A phenylalanine, set on a helix among leucines and isoleucines, marked the binding site on the target, an SKP1 component POZ domain-containing protein from Eucalyptus.

Target sequence: MSSSRKIVLESSDKESFEVEVAVALECQTIKHMIEDDCAGDGIPLPNVSSKILSKIIEFCRKHVDADRERAGSASPAAADDELKAWDAEFIKVDQATLFDLILQII

Starting nanobody: QVQLQESGGGLVQAGGSLRLSCAASGTTSSILYMGWYRQAPGKERELVAGILSDGGTRYADSVKSRFTISRDNAKNTVYLQMNSLKPEDTAVYYCAAIDRRRILQPYWGQGTQVTVSS

In silico complex, binder last:
């Protein structure tokens, strides 16, 4: 089933996360690793803690789902407004965590 | 989309000061983060300073007491005030921005050269 293709990401503290390939491709860093040489053993992320990786995955999954809903929606503007509200709530974390999230993406 | 334009680079003697500017244009209302990065020849790009839309800041240890990042939200512009410059600060300085709607796809400027002579 092509829509259920999955890969495994391994955090710096050795937690494994199984995610759909479409979700992983939302992160530019992970996308490059998949495109360069995706091994069947999974992709180690030695600089990304499990705390931050789980938040990256949550964000990517939400945006993949929202893009799919927008593509089939008669009201794309309403879908965009809902995602903006979700994003605003998602970033209500302590400042240090938000910086860690941002700086590990760049 | 977002376009970033850096300015303010140049040649300066050690101990001097420069102020870099990064103006964002385009779809800028959802920018969450802007930051300055630098890359010296033969080295990897590194964080210099970053600022969140709510005003929170973070600095690399090597620049912490000497550089100040600030943001003018009305102009969608970020500044890097660089004081007490050292030859080790010589690098191309890049501006980056993150849109909260696409936090995994940062925007980058073209870079501005800063050269600090001894």
């Amino acid at each position: 089933m092509s829509s259920s293709r999955k890969i495994v990401l391994e955090s710096s503290d050795k937690e494994s996360f199984e995610v759909e390939v479409a979700v992983a491709l939302e992160c530019q860093t992970i996308k490059h690793m998949i495109e360069d040489d995706c091994a069947g053993d999974g992709i180690p992320l030695p600089n990304v803690s499990s705390k931050i990786l789980s938040k990256i995955i949550e964000f990517c999954r939400k945006h993949v789902d929202a893009d799919r809903e927008r593509a089939g929606s008669a009201s794309p503007a309403a879908a965009d407004d809902e995602l903006k509200a979700w994003d605003a709530e998602f970033i209500k974390v302590d400042q240090a965590t938000l910086f860690d999230l941002i700086l590990q993406i760049i | 989309q977002v376009q970033l334009q850096e300015s303010g680079g140049g040649l300066v003697q050690a101990g001097g000061s420069l102020r870099l500017s990064c103006a964002a244009s385009g779809t800028t209302s959802s920018i969450l983060y802007m930051g300055w990065y630098r890359q010296a020849p033969g080295k990897e790009r590194e964080l210099v300073a970053g600022i969140l839309s709510d005003g929170g800041t973070r600095y690399a240890d090597s620049v912490k007491s000497r550089f100040t990042i600030s943001r003018d939200n009305a102009k969608n512009t970020v500044y890097l005030q660089m004081n007490s410059l050292k030859p080790e600060d010589t690098a191309v300085y890049y501006c980056a921005a993150i849109d909260r709607r696409r936090i995994l796809q940062p925007y980058w400027g073209q870079g501005t050269q800063v050269t600090v002579s001894s």

That phenylalanine, target F99, lay against binder Y33, L52 and R58 (numbered sequentially along each chain). Each step made one substitution in the parent, the best design so far. Every structure and every shift in binding came from computation, and none was measured.

The first step was G50F in CDR2, where the glycine grazed target F99. As a result, predicted affinity was lost. The variant had no reliable modelled pose, but a ring may have lacked room so close to the target helix.

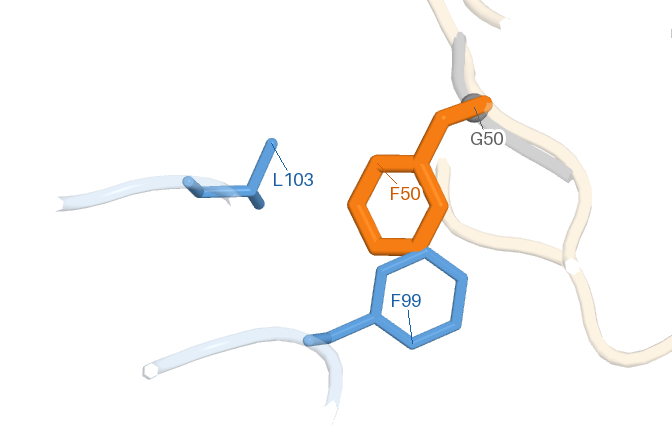
G50F overlaid on the parent's pose, with the old residue gray, the new one orange, and target F99 and L103 blue. In every panel, a dashed line is a polar contact in that particular model; the discussion ignores those that don't recur across predictions.

A96W enlarged a CDR3 alanine that just reached target I106. It rendered the binder less potent in the prediction. No dependable complex emerged, perhaps because tryptophan crowded the base of the loop.

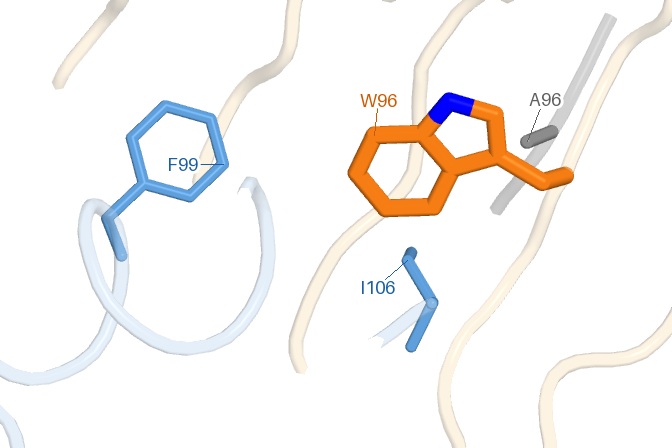
Binder A96W beside target F99 and I106.

G56T replaced a CDR2 glycine in faint contact with target Q95 and F99. The variant showed reduced predicted binding. Its placement was uncertain; threonine branches next to the backbone and may have strained the loop.

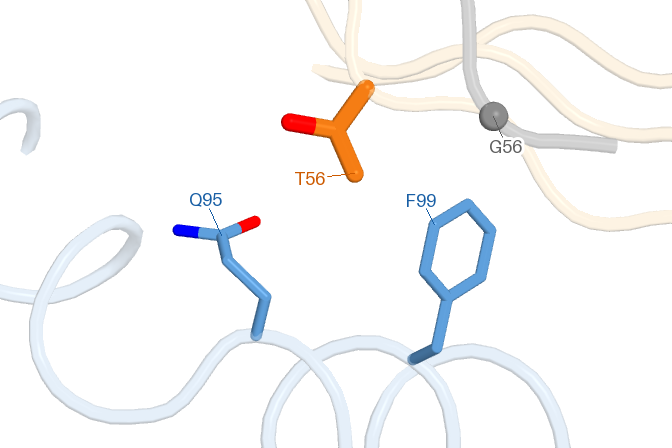
G56T with target Q95 and F99.

Y33S removed a CDR1 ring that rested on target F99, I102 and I106. With it, computed affinity was lost. The binder could not be placed with confidence, and a small polar serine probably left this hydrophobic patch uncovered.

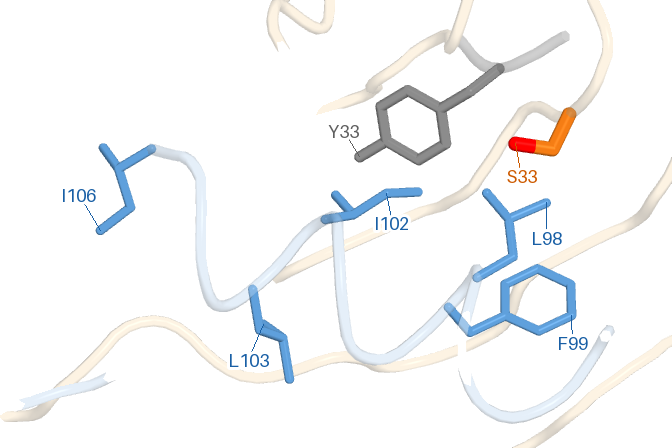
Y33S facing target L98, F99, I102, L103 and I106.

Y33G took away that whole side chain, which in the parent still covered target F99, I102 and I106. This left the binder less potent, as modelled. The pose was again unresolved, and together the two variants suggested that the patch needed the tyrosine's broad surface.

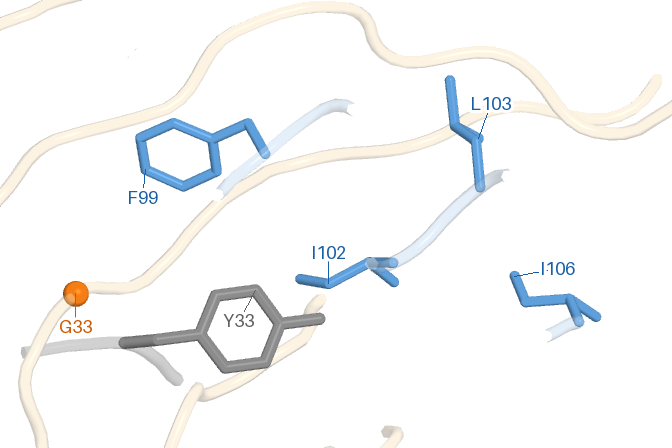
Y33G facing target F99, I102, L103 and I106.

Q105F changed a CDR3 glutamine that brushed target E26 and Q28. The variant was predicted to bind less well. There were no trustworthy contacts to inspect, though a nonpolar ring plausibly suited these polar neighbours poorly.

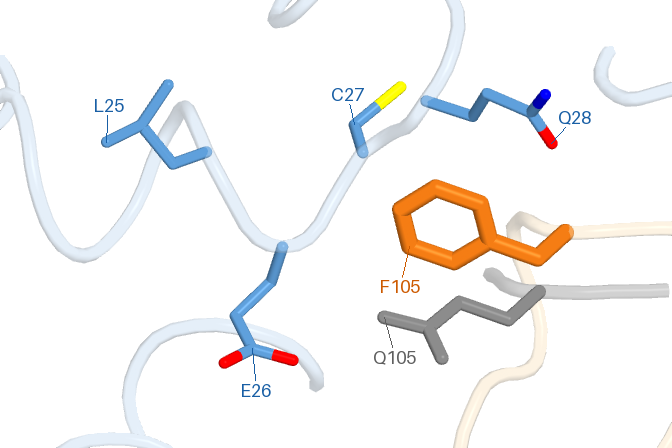
Q105F near target L25, E26, C27 and Q28.

G56V returned to the glycine at the fringe of target Q95 and F99. Predicted affinity fell as a result. No clear pose was found; valine shares threonine's branching and may have troubled the loop in the same way.

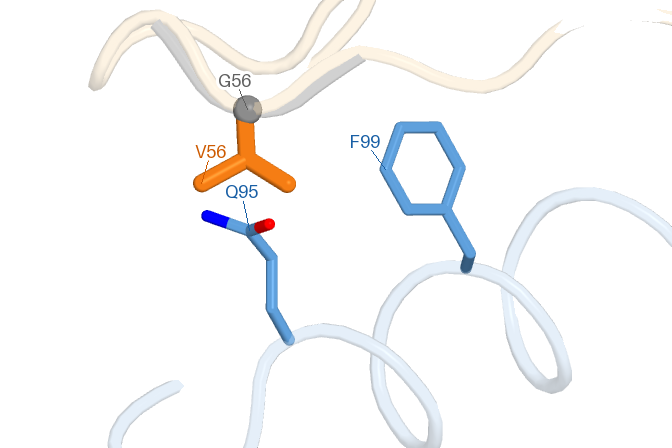
G56V overlaid on the parent's pose, with target Q95 and F99.

G56Y put an aromatic ring on the same glycine, beside target Q95 and F99. It rendered the binder neither more nor less potent in the prediction, and the parent stayed. The tyrosine lay against target Q95, A96 and F99, and binder D54 hydrogen-bonded to Q95. Binder Y33 lost target I106, however, which may have offset those gains.

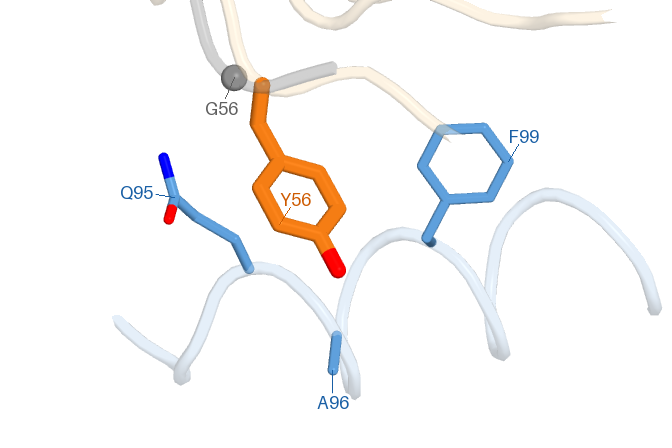
G56Y with target Q95, A96 and F99.

R100K exchanged a CDR3 arginine that only skimmed target F59, D87 and I91. The variant showed improved predicted binding and became the parent. The lysine settled against target I91, while binder I103 gained target F90. A slimmer side chain with the same charge probably let the loop fit this hydrophobic surface more closely.

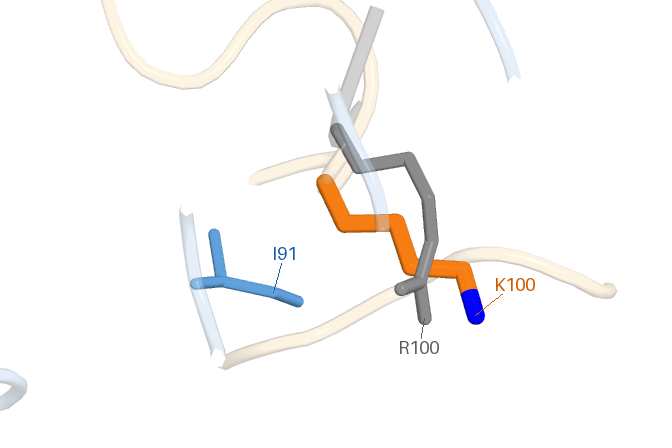
R100K beside target I91.

L104F enlarged a CDR3 leucine that nestled among target C27, I56, F59 and I105, its backbone hydrogen-bonded to that of target Q28. As a result, modelled affinity was lost. The phenylalanine kept all of this and added target C60 and L101, so the contacts did not explain the decline.

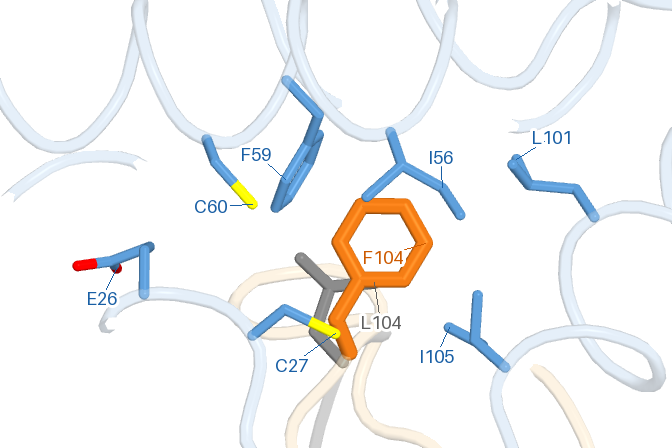
L104F among target E26, C27, I56, F59, C60, L101 and I105.

G56P stiffened the CDR2 glycine that lightly touched target Q95 and F99. It made the binder less potent, by prediction. Proline met target Q95, but binder L52 lost its own contact there. Like threonine and valine, proline restricts the backbone more than tyrosine does, which may explain the pattern at this position.

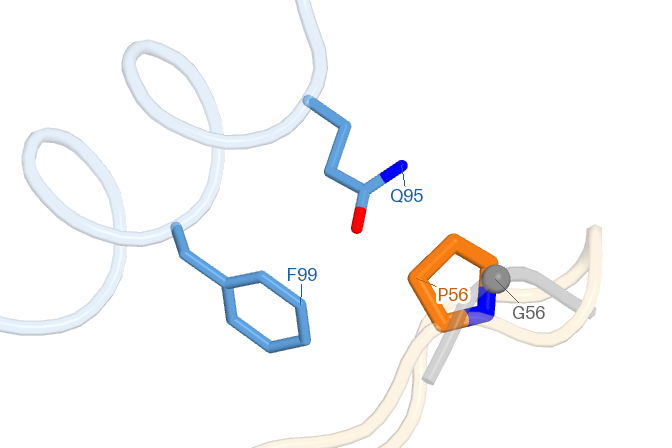
G56P with target Q95 and F99.

R58A shortened a CDR2 arginine that lay along target F99 and formed a salt bridge with target D100. The variant showed greatly reduced predicted binding. It had no credible pose, probably because alanine supplied neither the reach to cover the ring nor the charge to pair with the aspartate.

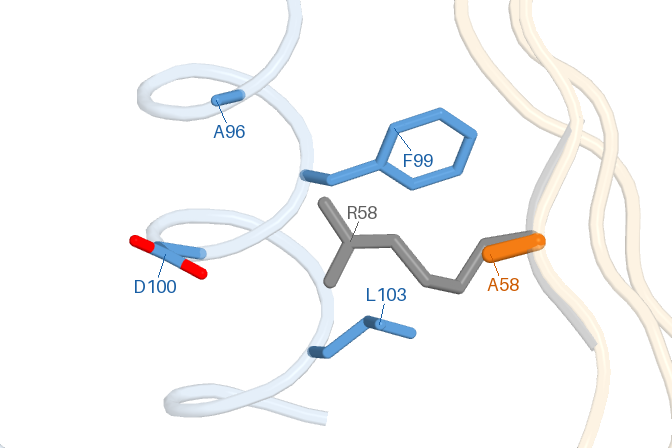
R58A overlaid on the parent's pose, with target A96, F99, D100 and L103.

Q105Y revisited the glutamine at the edge of target E26 and Q28. Computed affinity dropped with this substitution. Yet the tyrosine contacted both residues and hydrogen-bonded to the E26 backbone, and binder L104 gained target C60. These contacts gave no reason for the loss, although Q105F had also suggested that a bulky ring was unwelcome here.

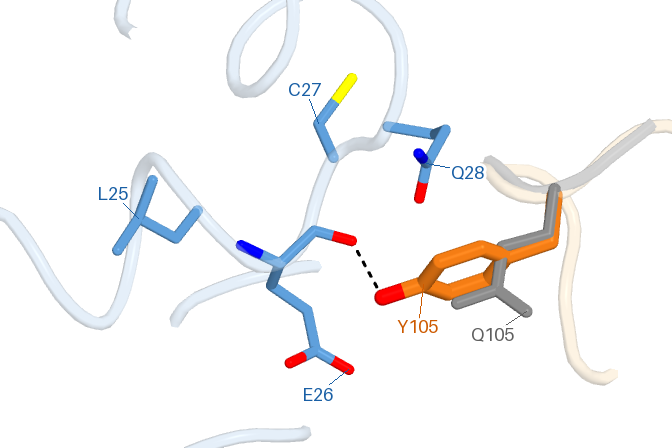
Q105Y near target L25, E26, C27 and Q28.

L32H altered a CDR1 leucine seated against target I91, L98 and I102. It rendered the binder far less potent in the prediction. The complex was left ill defined; burying a polar imidazole among aliphatic side chains, which offer no hydrogen bonds, was likely costly.

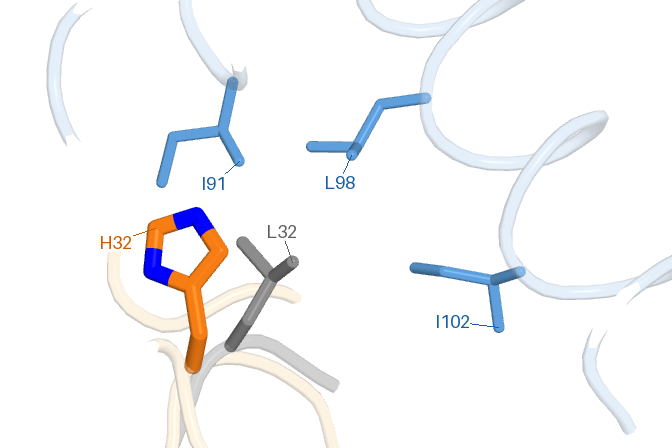
L32H facing target I91, L98 and I102.

I98L moved the branch point of a CDR3 isoleucine that leaned on target I102 and I106. The variant showed weaker modelled binding. Leucine kept both contacts, but binder I103 lost target F90, and binder R101 parted from target K84, giving up packing along with a like-charge encounter. The altered shape may have displaced the rest of the loop.

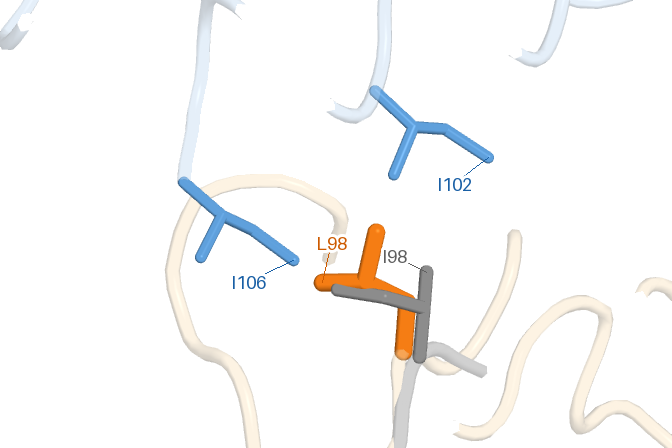
I98L with target I102 and I106, the parent overlaid on the variant's pose.

I98N made that isoleucine, still against target I102 and I106, smaller and polar. As a result, predicted affinity was gained, and I98N joined R100K in the parent. The asparagine scarcely reached target I102. Elsewhere, binder R101 gained a salt bridge with target D87, binder I103 traded target F90 for I102, and binder L32 lost target I102. The benefit probably came from a rearrangement of CDR3 that neither isoleucine nor leucine allowed.

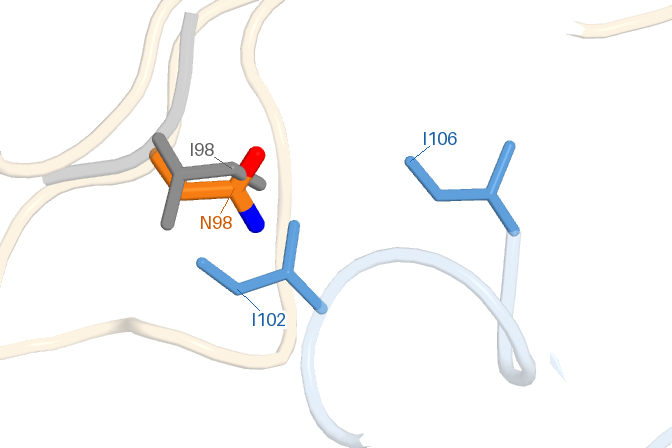
I98N with target I102 and I106.

R101W replaced the CDR3 arginine that formed salt bridges with target D80 and D87 and lay against K84 and D87. It left the binder about as potent as before in the prediction, and was not kept. Tryptophan rested on target K84 and A88, binder I103 gained target F90 and I91, and binder L32 lost target I91. New packing apparently made up for the missing charge pairs.

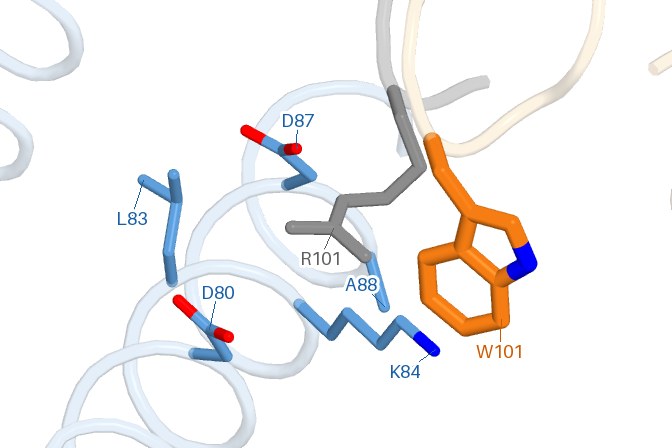
R101W along target D80, L83, K84, D87 and A88.

L104F was tried again, now in the parent carrying I98N, where the leucine touched target I56, F59 and L101. The variant showed greatly improved predicted binding and was kept. The ring held those contacts and added target C27, F90 and I105, and the backbone hydrogen bond to target Q28 returned. Binder Q105 gained packing and a hydrogen bond with target E26, while binder I103 shifted from target I102 back to F90. Only I98N distinguished this step from the earlier L104F, so the asparagine probably let the loop seat the larger ring.

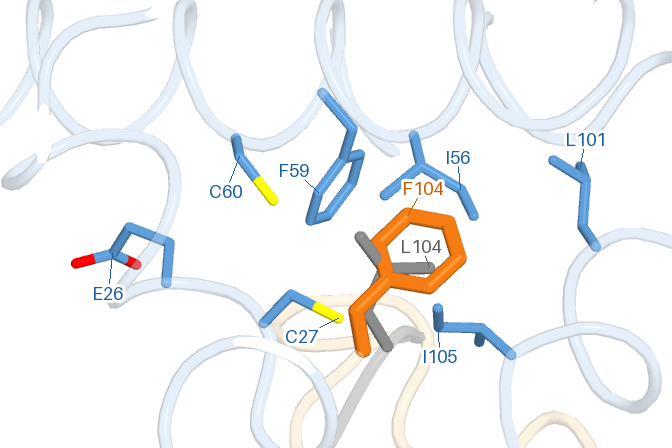
L104F in the I98N background, among target E26, C27, I56, F59, C60, L101 and I105.

The best design overall combined R100K, I98N and L104F. It was predicted to bind far better than the starting nanobody, with a confidently modelled interface.

Final sequence: QVQLQESGGGLVQAGGSLRLSCAASGTTSSILYMGWYRQAPGKERELVAGILSDGGTRYADSVKSRFTISRDNAKNTVYLQMNSLKPEDTAVYYCAANDKRRIFQPYWGQGTQVTVSS

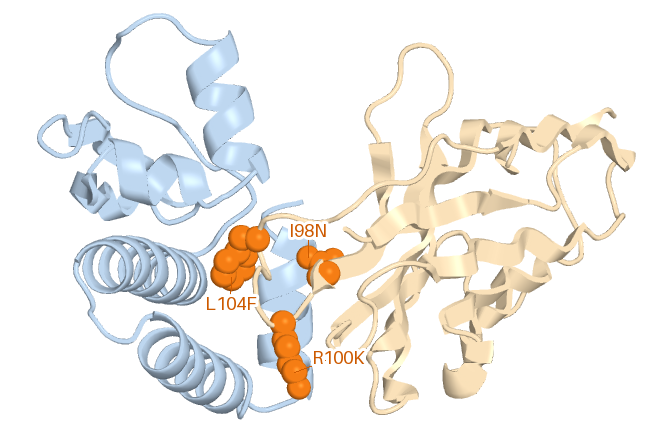
The whole complex, with the target pale blue, the binder pale orange, and the side chains from I98N, R100K and L104F as orange spheres.

The predictions favored a binder that covered the target's hydrophobic helices. Around target I91, L98, F99 and I102, that meant an aliphatic side chain at binder position 32, an aromatic one at 33, and a long arginine at 58, whose contact with F99 persisted in the final design although its salt bridge did not. In CDR3, they favored lysine at 100 against target I91, and phenylalanine at 104 in the pocket lined by target I56, F59 and F90, provided that asparagine occupied binder position 98. Binder position 101 accepted either salt bridges or aromatic packing.

The substitutions to avoid, by the same predictions, were large rings at binder positions 50, 96 and 105, threonine, valine or proline at 56, leucine at 98, histidine at 32, and truncations at 33 or 58. Added contacts alone did not ensure stronger predicted binding, and the value of a CDR3 side chain could depend on the rest of its loop.